We start with a 64-residue minibinder that lays two of its helices against the target, the beta subunit of the 6-hydroxypseudooxynicotine dehydrogenase complex. The structures and binding effects described here all come from computation, and none has been measured.

The target sequence is MTSSKELVEVVMTVNQTEVTRTVEPRLTLADFIRDELDLTGTKLGCEHGVCGACTVLLEGEPVRSCCTLAVQAAGGTVQTVEELCRLPRGARLRESFKKHHALQCGFCTPGFLVTSYELLEDRDELTVEEARRELSGNICRCTGYQGIVAAVVEASGAD

The starting design is PDPLDRLVRRAERGMARHPERKMARRNLLLALRFAKKFRASGQRALYDAQLEFAQRLFERDFAQ

Co-folded model of the target and the binder:
Amino acid sequence: MTSSKELVEVVMTVNQTEVTRTVEPRLTLADFIRDELDLTGTKLGCEHGVCGACTVLLEGEPVRSCCTLAVQAAGGTVQTVEELCRLPRGARLRESFKKHHALQCGFCTPGFLVTSYELLEDRDELTVEEARRELSGNICRCTGYQGIVAAVVEASGAD
Amino acid sequence: PDPLDRLVRRAERGMARHPERKMARRNLLLALRFAKKFRASGQRALYDAQLEFAQRLFERDFAQ
């Protein structure tokens, strides 16, 4: 197989800003976001797609950025927790997380915020059961999962 | 047999065995789609990297 040491140019929109970088083809989207763009709100937990800490929106869909290559996002749009928390829905989610004590360590929280942001895009309200089901792809070690679910349910009624 | 075509078949069987792994399925399908795109466009370095990456995702999440 040809070595991946050759560099390629990628152009994408991250948090409404067009960025261009020259990278190795094997660079993950998570490493691109954190190391090339210095957007460290995206956290790396397991780096194998299990915990969800690395979740970002790619073309509006949640992806585990540690399981996505930067070249896969070329020509597309990425939103990270930094942008989403500045938007009305994200700001409400962050305040609800704070109210329900879901912001304690911050390691798992960015992934939950991103996932919740997308979850609420097309929904007026969630039941606790629905929120538990939809958030089950993320693991929280430091912040009680129950608090996160409660925060998302409360925020779902505001749209 | 083409390695990507073989991987696609294995991935289909693995994903069928683990329907609960929705995010892993999404990531693998996306990786496979781009491997197909890079193969079709003759972008060899991107194809090699993308195929290897898709293989690793499959082995981790679906080869059990």

From the binder's second helix, M23 lies across target P62, V63 and R64, and R26 hydrogen-bonds to the backbone of target P62. Further along, binder N27, F34 and F38 meet target C67, Q72 and V71, respectively.

On the third helix, binder L46 and A49 sit near target P25, and F53 covers target C67, T68 and L69, with binder L57 alongside. Binder Q50 and R60 hydrogen-bond to target Q72 and H48, while binder E52 forms a salt bridge with the target's own R26.

Each step changes the best binder so far, which we call the parent sequence, and is judged against it.

We begin with D48L+E52R, which is predicted to impair binding. In the parent sequence, binder D48 touches target M1 and binder E52 pairs with target R26. The variant cannot be placed reliably on the target, so its contacts are unknown. Replacing an acid with an arginine opposite another arginine plausibly turns attraction into repulsion, though the leucine may contribute. We keep the starting design.

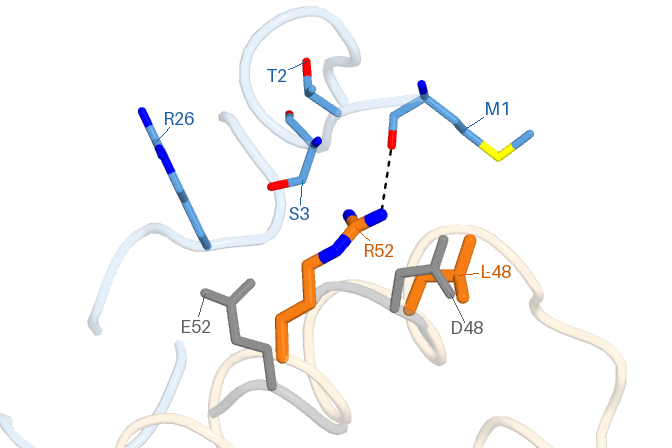
D48L+E52R near target M1 and R26, with old side chains in gray, new ones in orange and target residues in blue. These views use one predicted model apiece and draw its polar contacts as dashes; the text follows the consensus of the predictions, so the two can differ.

Next, A45V+Q50M gives a predicted gain. Binder A45 hardly reaches target E6 and P25, whereas the larger valine rests against both. Methionine at binder position 50 gives up the hydrogen bond to target Q72 but stays against that residue and also reaches L69. Added nonpolar contact seems to outweigh the missing bond and binder L46's lost contact with target P25. Both changes enter the parent sequence.

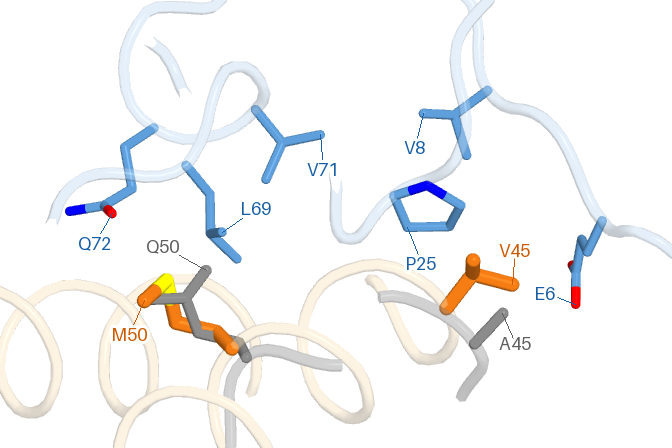
A45V+Q50M, shown with target E6, P25, L69 and Q72.

F53H+L57F brings a large predicted loss. Histidine at binder position 53 keeps target C67 and L69 and hydrogen-bonds to the C67 backbone, but it no longer touches T68. Phenylalanine at 57 meets target C67 just as leucine does. A polar ring may be costly to bury here, even with a hydrogen bond, or the bulkier neighbor may fit poorly. The pair is dropped.

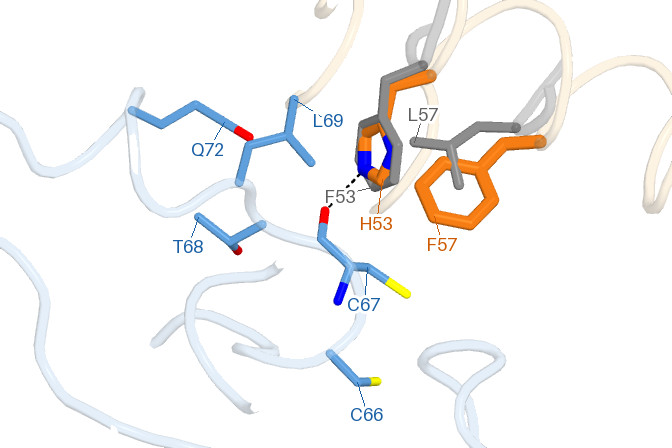
F53H+L57F beside target C67, T68 and L69.

With A49R+R60H, binding is predicted to be greatly impaired. Binder A49 sits against target P25 and R26; the arginine leaves P25, bonds to the R26 backbone and reaches L69. Binder position 60 moves from target H48 to V50. The whole binder shifts, picking up target R133 and E118 while losing its contacts with R64 and the P62 backbone, as well as the one between binder N27 and target C67. A long side chain in alanine's small space could force such a move. The parent sequence stays.

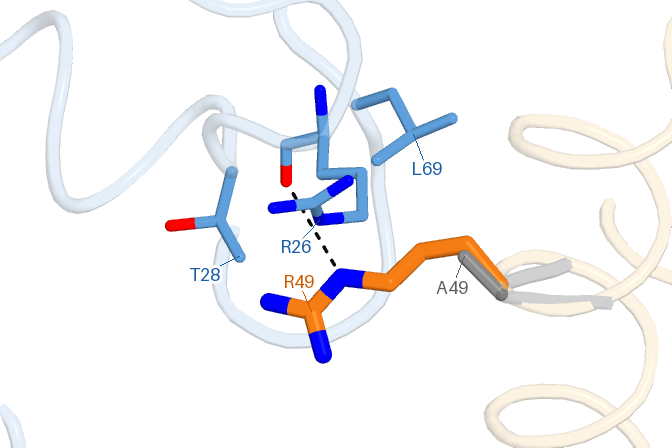
A49R with target R26, T28 and L69, the old binder laid onto the new pose.

A49V+M50D also produces a large predicted loss. No trustworthy arrangement of the complex emerges, so we reason from the parent sequence. Valine may crowd the spot beside target P25 and R26, and aspartate puts a short, charged group where methionine covers target L69 and Q72. Either could be responsible, and neither is kept.

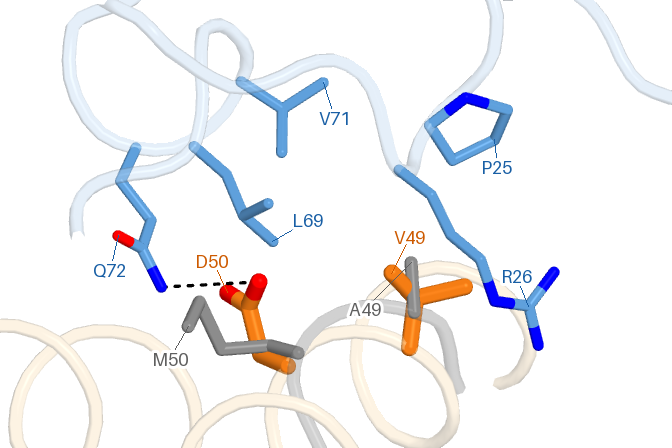
A49V+M50D among target P25, R26, L69 and Q72.

Now take Q43E+V45E, a predicted loss. Binder position 43 lies in a loop and makes no lasting contact with the target as either residue. At 45, glutamate loses valine's contact with target P25 and brings a negative charge close to target E6. Repulsion and lost packing are the likely explanation, and we set the pair aside.

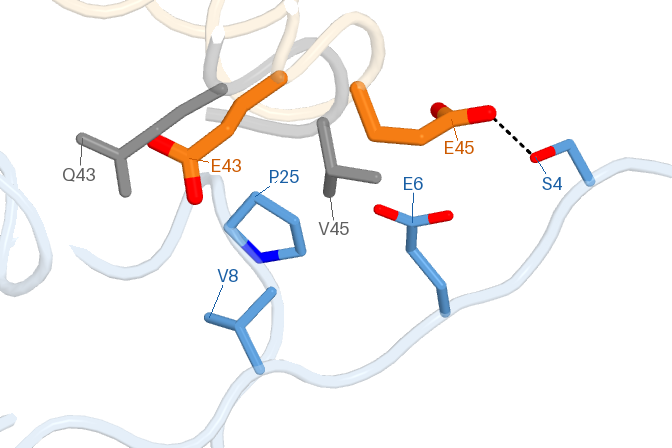
Q43E+V45E, with target E6, V8 and P25 drawn.

F38L+F53L leaves predicted binding about the same. Leucine at binder position 38 loses target V71, and leucine at 53 keeps only target L69. Elsewhere, binder R26 gains a salt bridge with target E61 and packing against P62, and binder N27 bonds to the backbone of target R64. These gains may offset the losses. Position 53 evidently can do without a ring, at least with a nonpolar replacement. The parent sequence is retained.

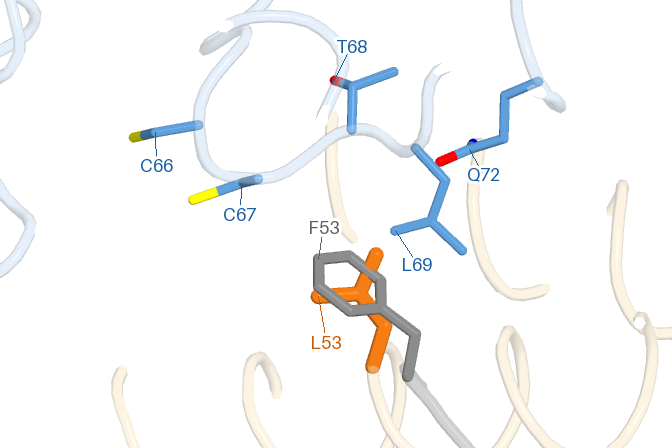
F53L next to target C67, T68 and L69.

N27R+R60S is predicted to impair binding severely. Before the changes, binder N27 lies against target C67 and binder R60 bonds to the backbone of target H48. Afterward, the model finds no convincing fit. Arginine may be too long for the space by C67, and serine too short to reach H48. We discard both.

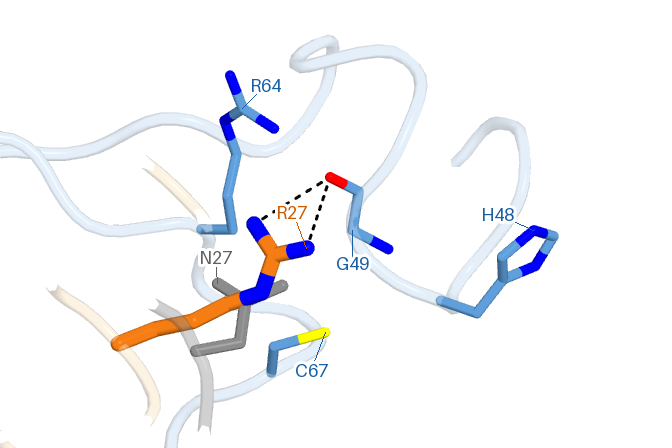
N27R with target H48, R64 and C67.

For R26I+F34Y, the result is a predicted loss. Isoleucine cannot replace the side-chain hydrogen bond from binder R26 to the target P62 backbone, and it finds no other stable contact. Binder M23 also loses target R64. Tyrosine at 34 rests on target Q72 as phenylalanine does, so the weakened grip around P62 and R64 is the more visible suspect. Neither change goes forward.

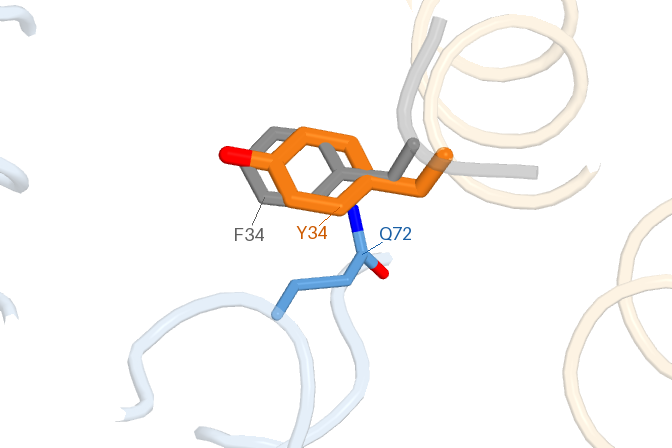
F34Y beside target Q72.

A49E+E52N is likewise predicted to impair binding. Glutamate at binder position 49 keeps alanine's contacts with target P25 and R26 but forms no salt bridge. Binder E52, only grazing target R26 in this parent sequence, becomes an asparagine with no steady partner, and binder V45 loses target P25. The larger residue at 49 may disturb its neighbor's packing, and removing the acid at 52 may also cost something. We keep the parent sequence.

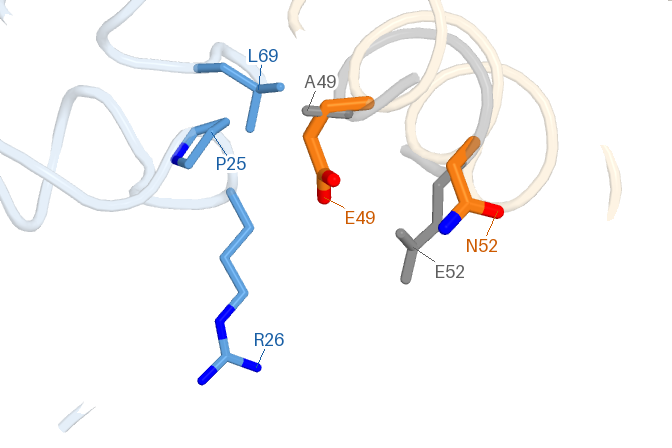
A49E+E52N near target P25, R26 and L69.

F34H+R60H is predicted to improve binding. Histidine at binder position 34 stays against target Q72, offering a polar ring to a polar amide. At 60, histidine remains packed against target H48 and hydrogen-bonds to it, replacing arginine's bond to its backbone. Binder R26 also gains a salt bridge with target E61. Since R60H appears in the earlier large loss with A49R, that result now points more toward A49R, although we cannot divide the credit here. Both histidines are carried forward.

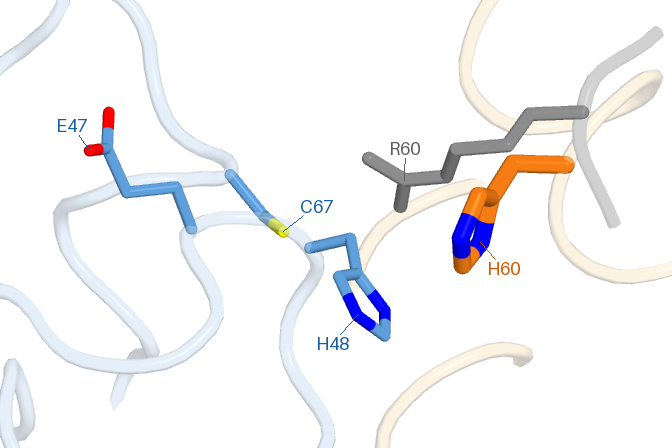
R60H alongside target E47, H48 and C67.

The step R26S+F53Y yields a large predicted loss, and the binder's position becomes uncertain. Serine is probably too short to replace binder R26 at target E61 and the P62 backbone. Tyrosine adds a hydroxyl where binder F53 covers target C67, T68 and L69, a patch that may resist polar groups. The pair is left behind.

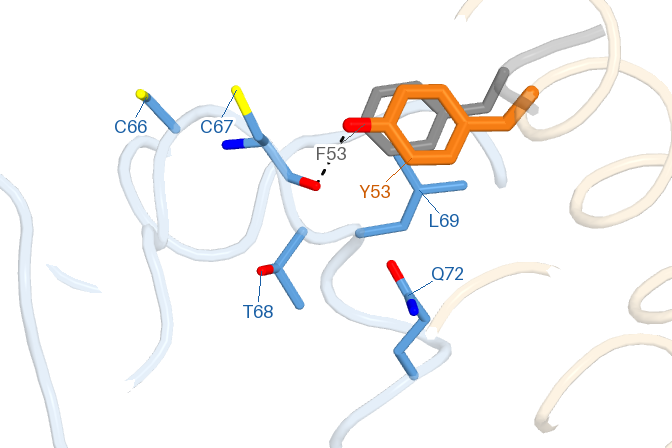
F53Y with target C67, T68 and L69.

From L30Q+M50Y we get a steep predicted loss, again without a dependable model of the complex. Binder L30 only brushes target Q72, so there is little direct contact to lose there. Binder M50 fits against target L69 and Q72, where a broad, rigid tyrosine may not settle as a flexible methionine can. The parent sequence stands.

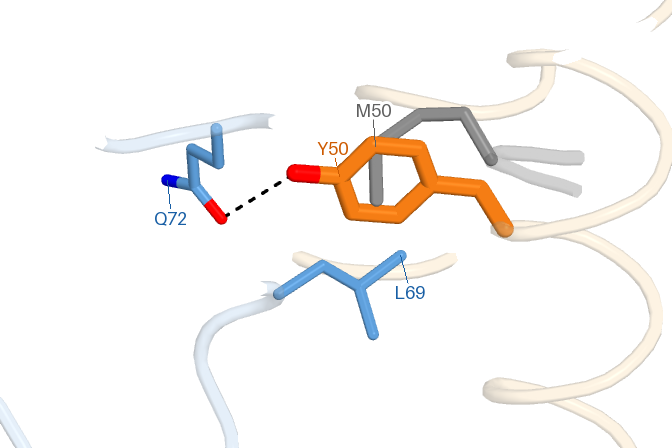
M50Y by target L69 and Q72.

M50G+F53H is predicted to impair binding greatly. Glycine strips away binder position 50's packing against target Q72, leaves only a glancing touch on L69 and may loosen the helix. Histidine at 53 again bonds to the target C67 backbone and loses T68. Both changes thin the nonpolar cover over this patch, which likely explains the result. Neither is adopted.

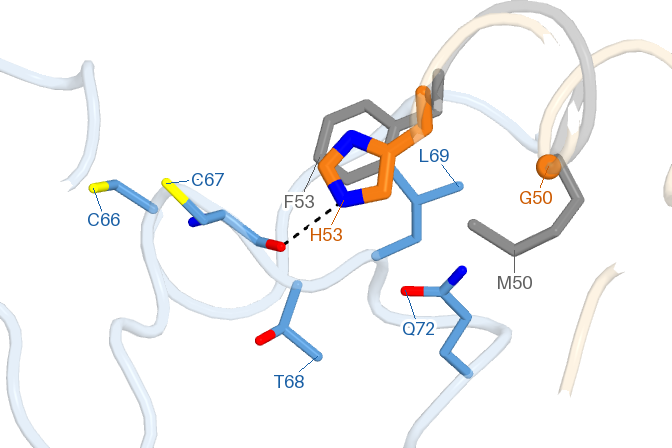
M50G+F53H around target C67, T68, L69 and Q72.

With M23E+L57Y comes a large predicted loss. Glutamate turns binder M23's packing against target R64 into a salt bridge, and tyrosine at 57 keeps the contact with target C67. However, binder R26 loses its salt bridge with target E61, and binder H60 its hydrogen bond to target H48. The new charge pair apparently does not make up for these, though the contacts do not show which change disrupts them. We drop both.

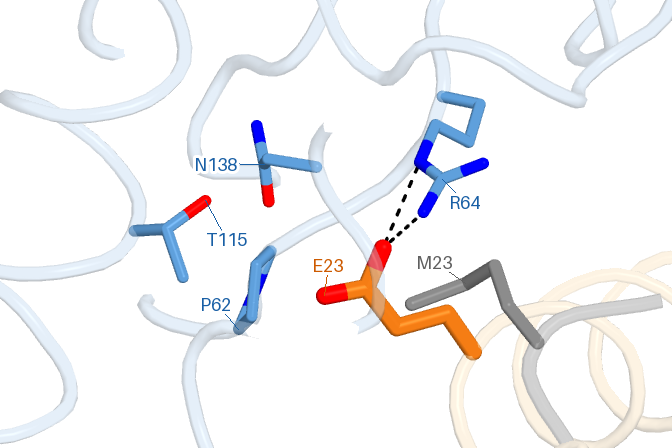
M23E with target P62 and R64.

L30R+F38W gives a predicted gain. Binder L30 scarcely meets target Q72, but arginine reaches target V63 and packs against it, presumably using the nonpolar length of its side chain. Binder F38 now only skims target V71, whereas the larger tryptophan covers both V71 and Q72. Two marginal positions become firmer contacts, and either or both may supply the benefit. Both are kept.

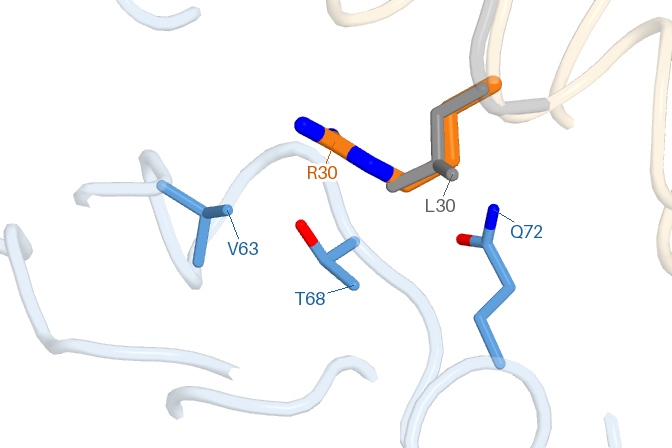
L30R near target V63, T68 and Q72.

That makes this the best design overall, carrying L30R+F34H+F38W+A45V+Q50M+R60H. It is predicted to bind far better than the starting design, and its interface is modelled with confidence.

The final sequence is PDPLDRLVRRAERGMARHPERKMARRNLLRALRHAKKWRASGQRVLYDAMLEFAQRLFEHDFAQ

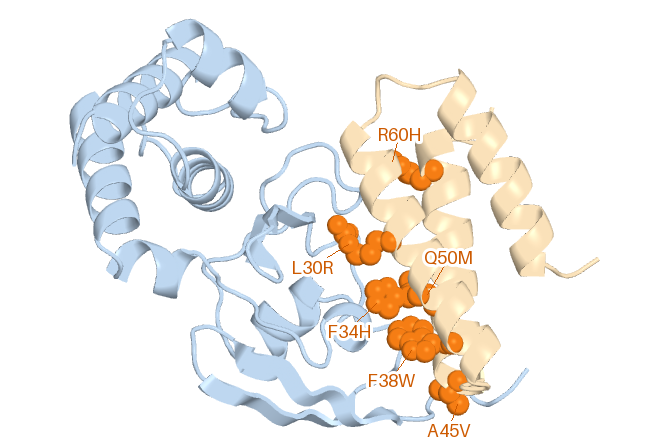
The whole final complex, with the target in pale blue, the binder in pale orange and side chains that differ from the start as orange spheres.

So what does this target want from a binder? Because the changes come in pairs, our conclusions about single positions are inferences. The predictions favor nonpolar cover over target C67 through L69: methionine at binder position 50, phenylalanine at 53, where leucine also seems tolerated, and leucine at 57. Near target P25, they favor valine at 45 and a small alanine at 49. They also favor filling out the edge, with tryptophan at 38 over target V71 and Q72 and arginine at 30 along target V63.

Around that center, the favored binder keeps M23 against target R64 and N27 against target C67. Its polar contacts run from binder R26 to the target P62 backbone, from E52 to target R26, from H34 to target Q72, and from H60 to target H48.

The predictions argue against enlarging binder position 49, putting an acid, glycine or tyrosine at 50, adding polar groups at 53, placing aromatic rings at 57, or shortening R26. They also disfavor like charges facing target E6 or R26. And a new hydrogen bond or salt bridge is no assurance of a predicted gain when existing contacts are lost along the way.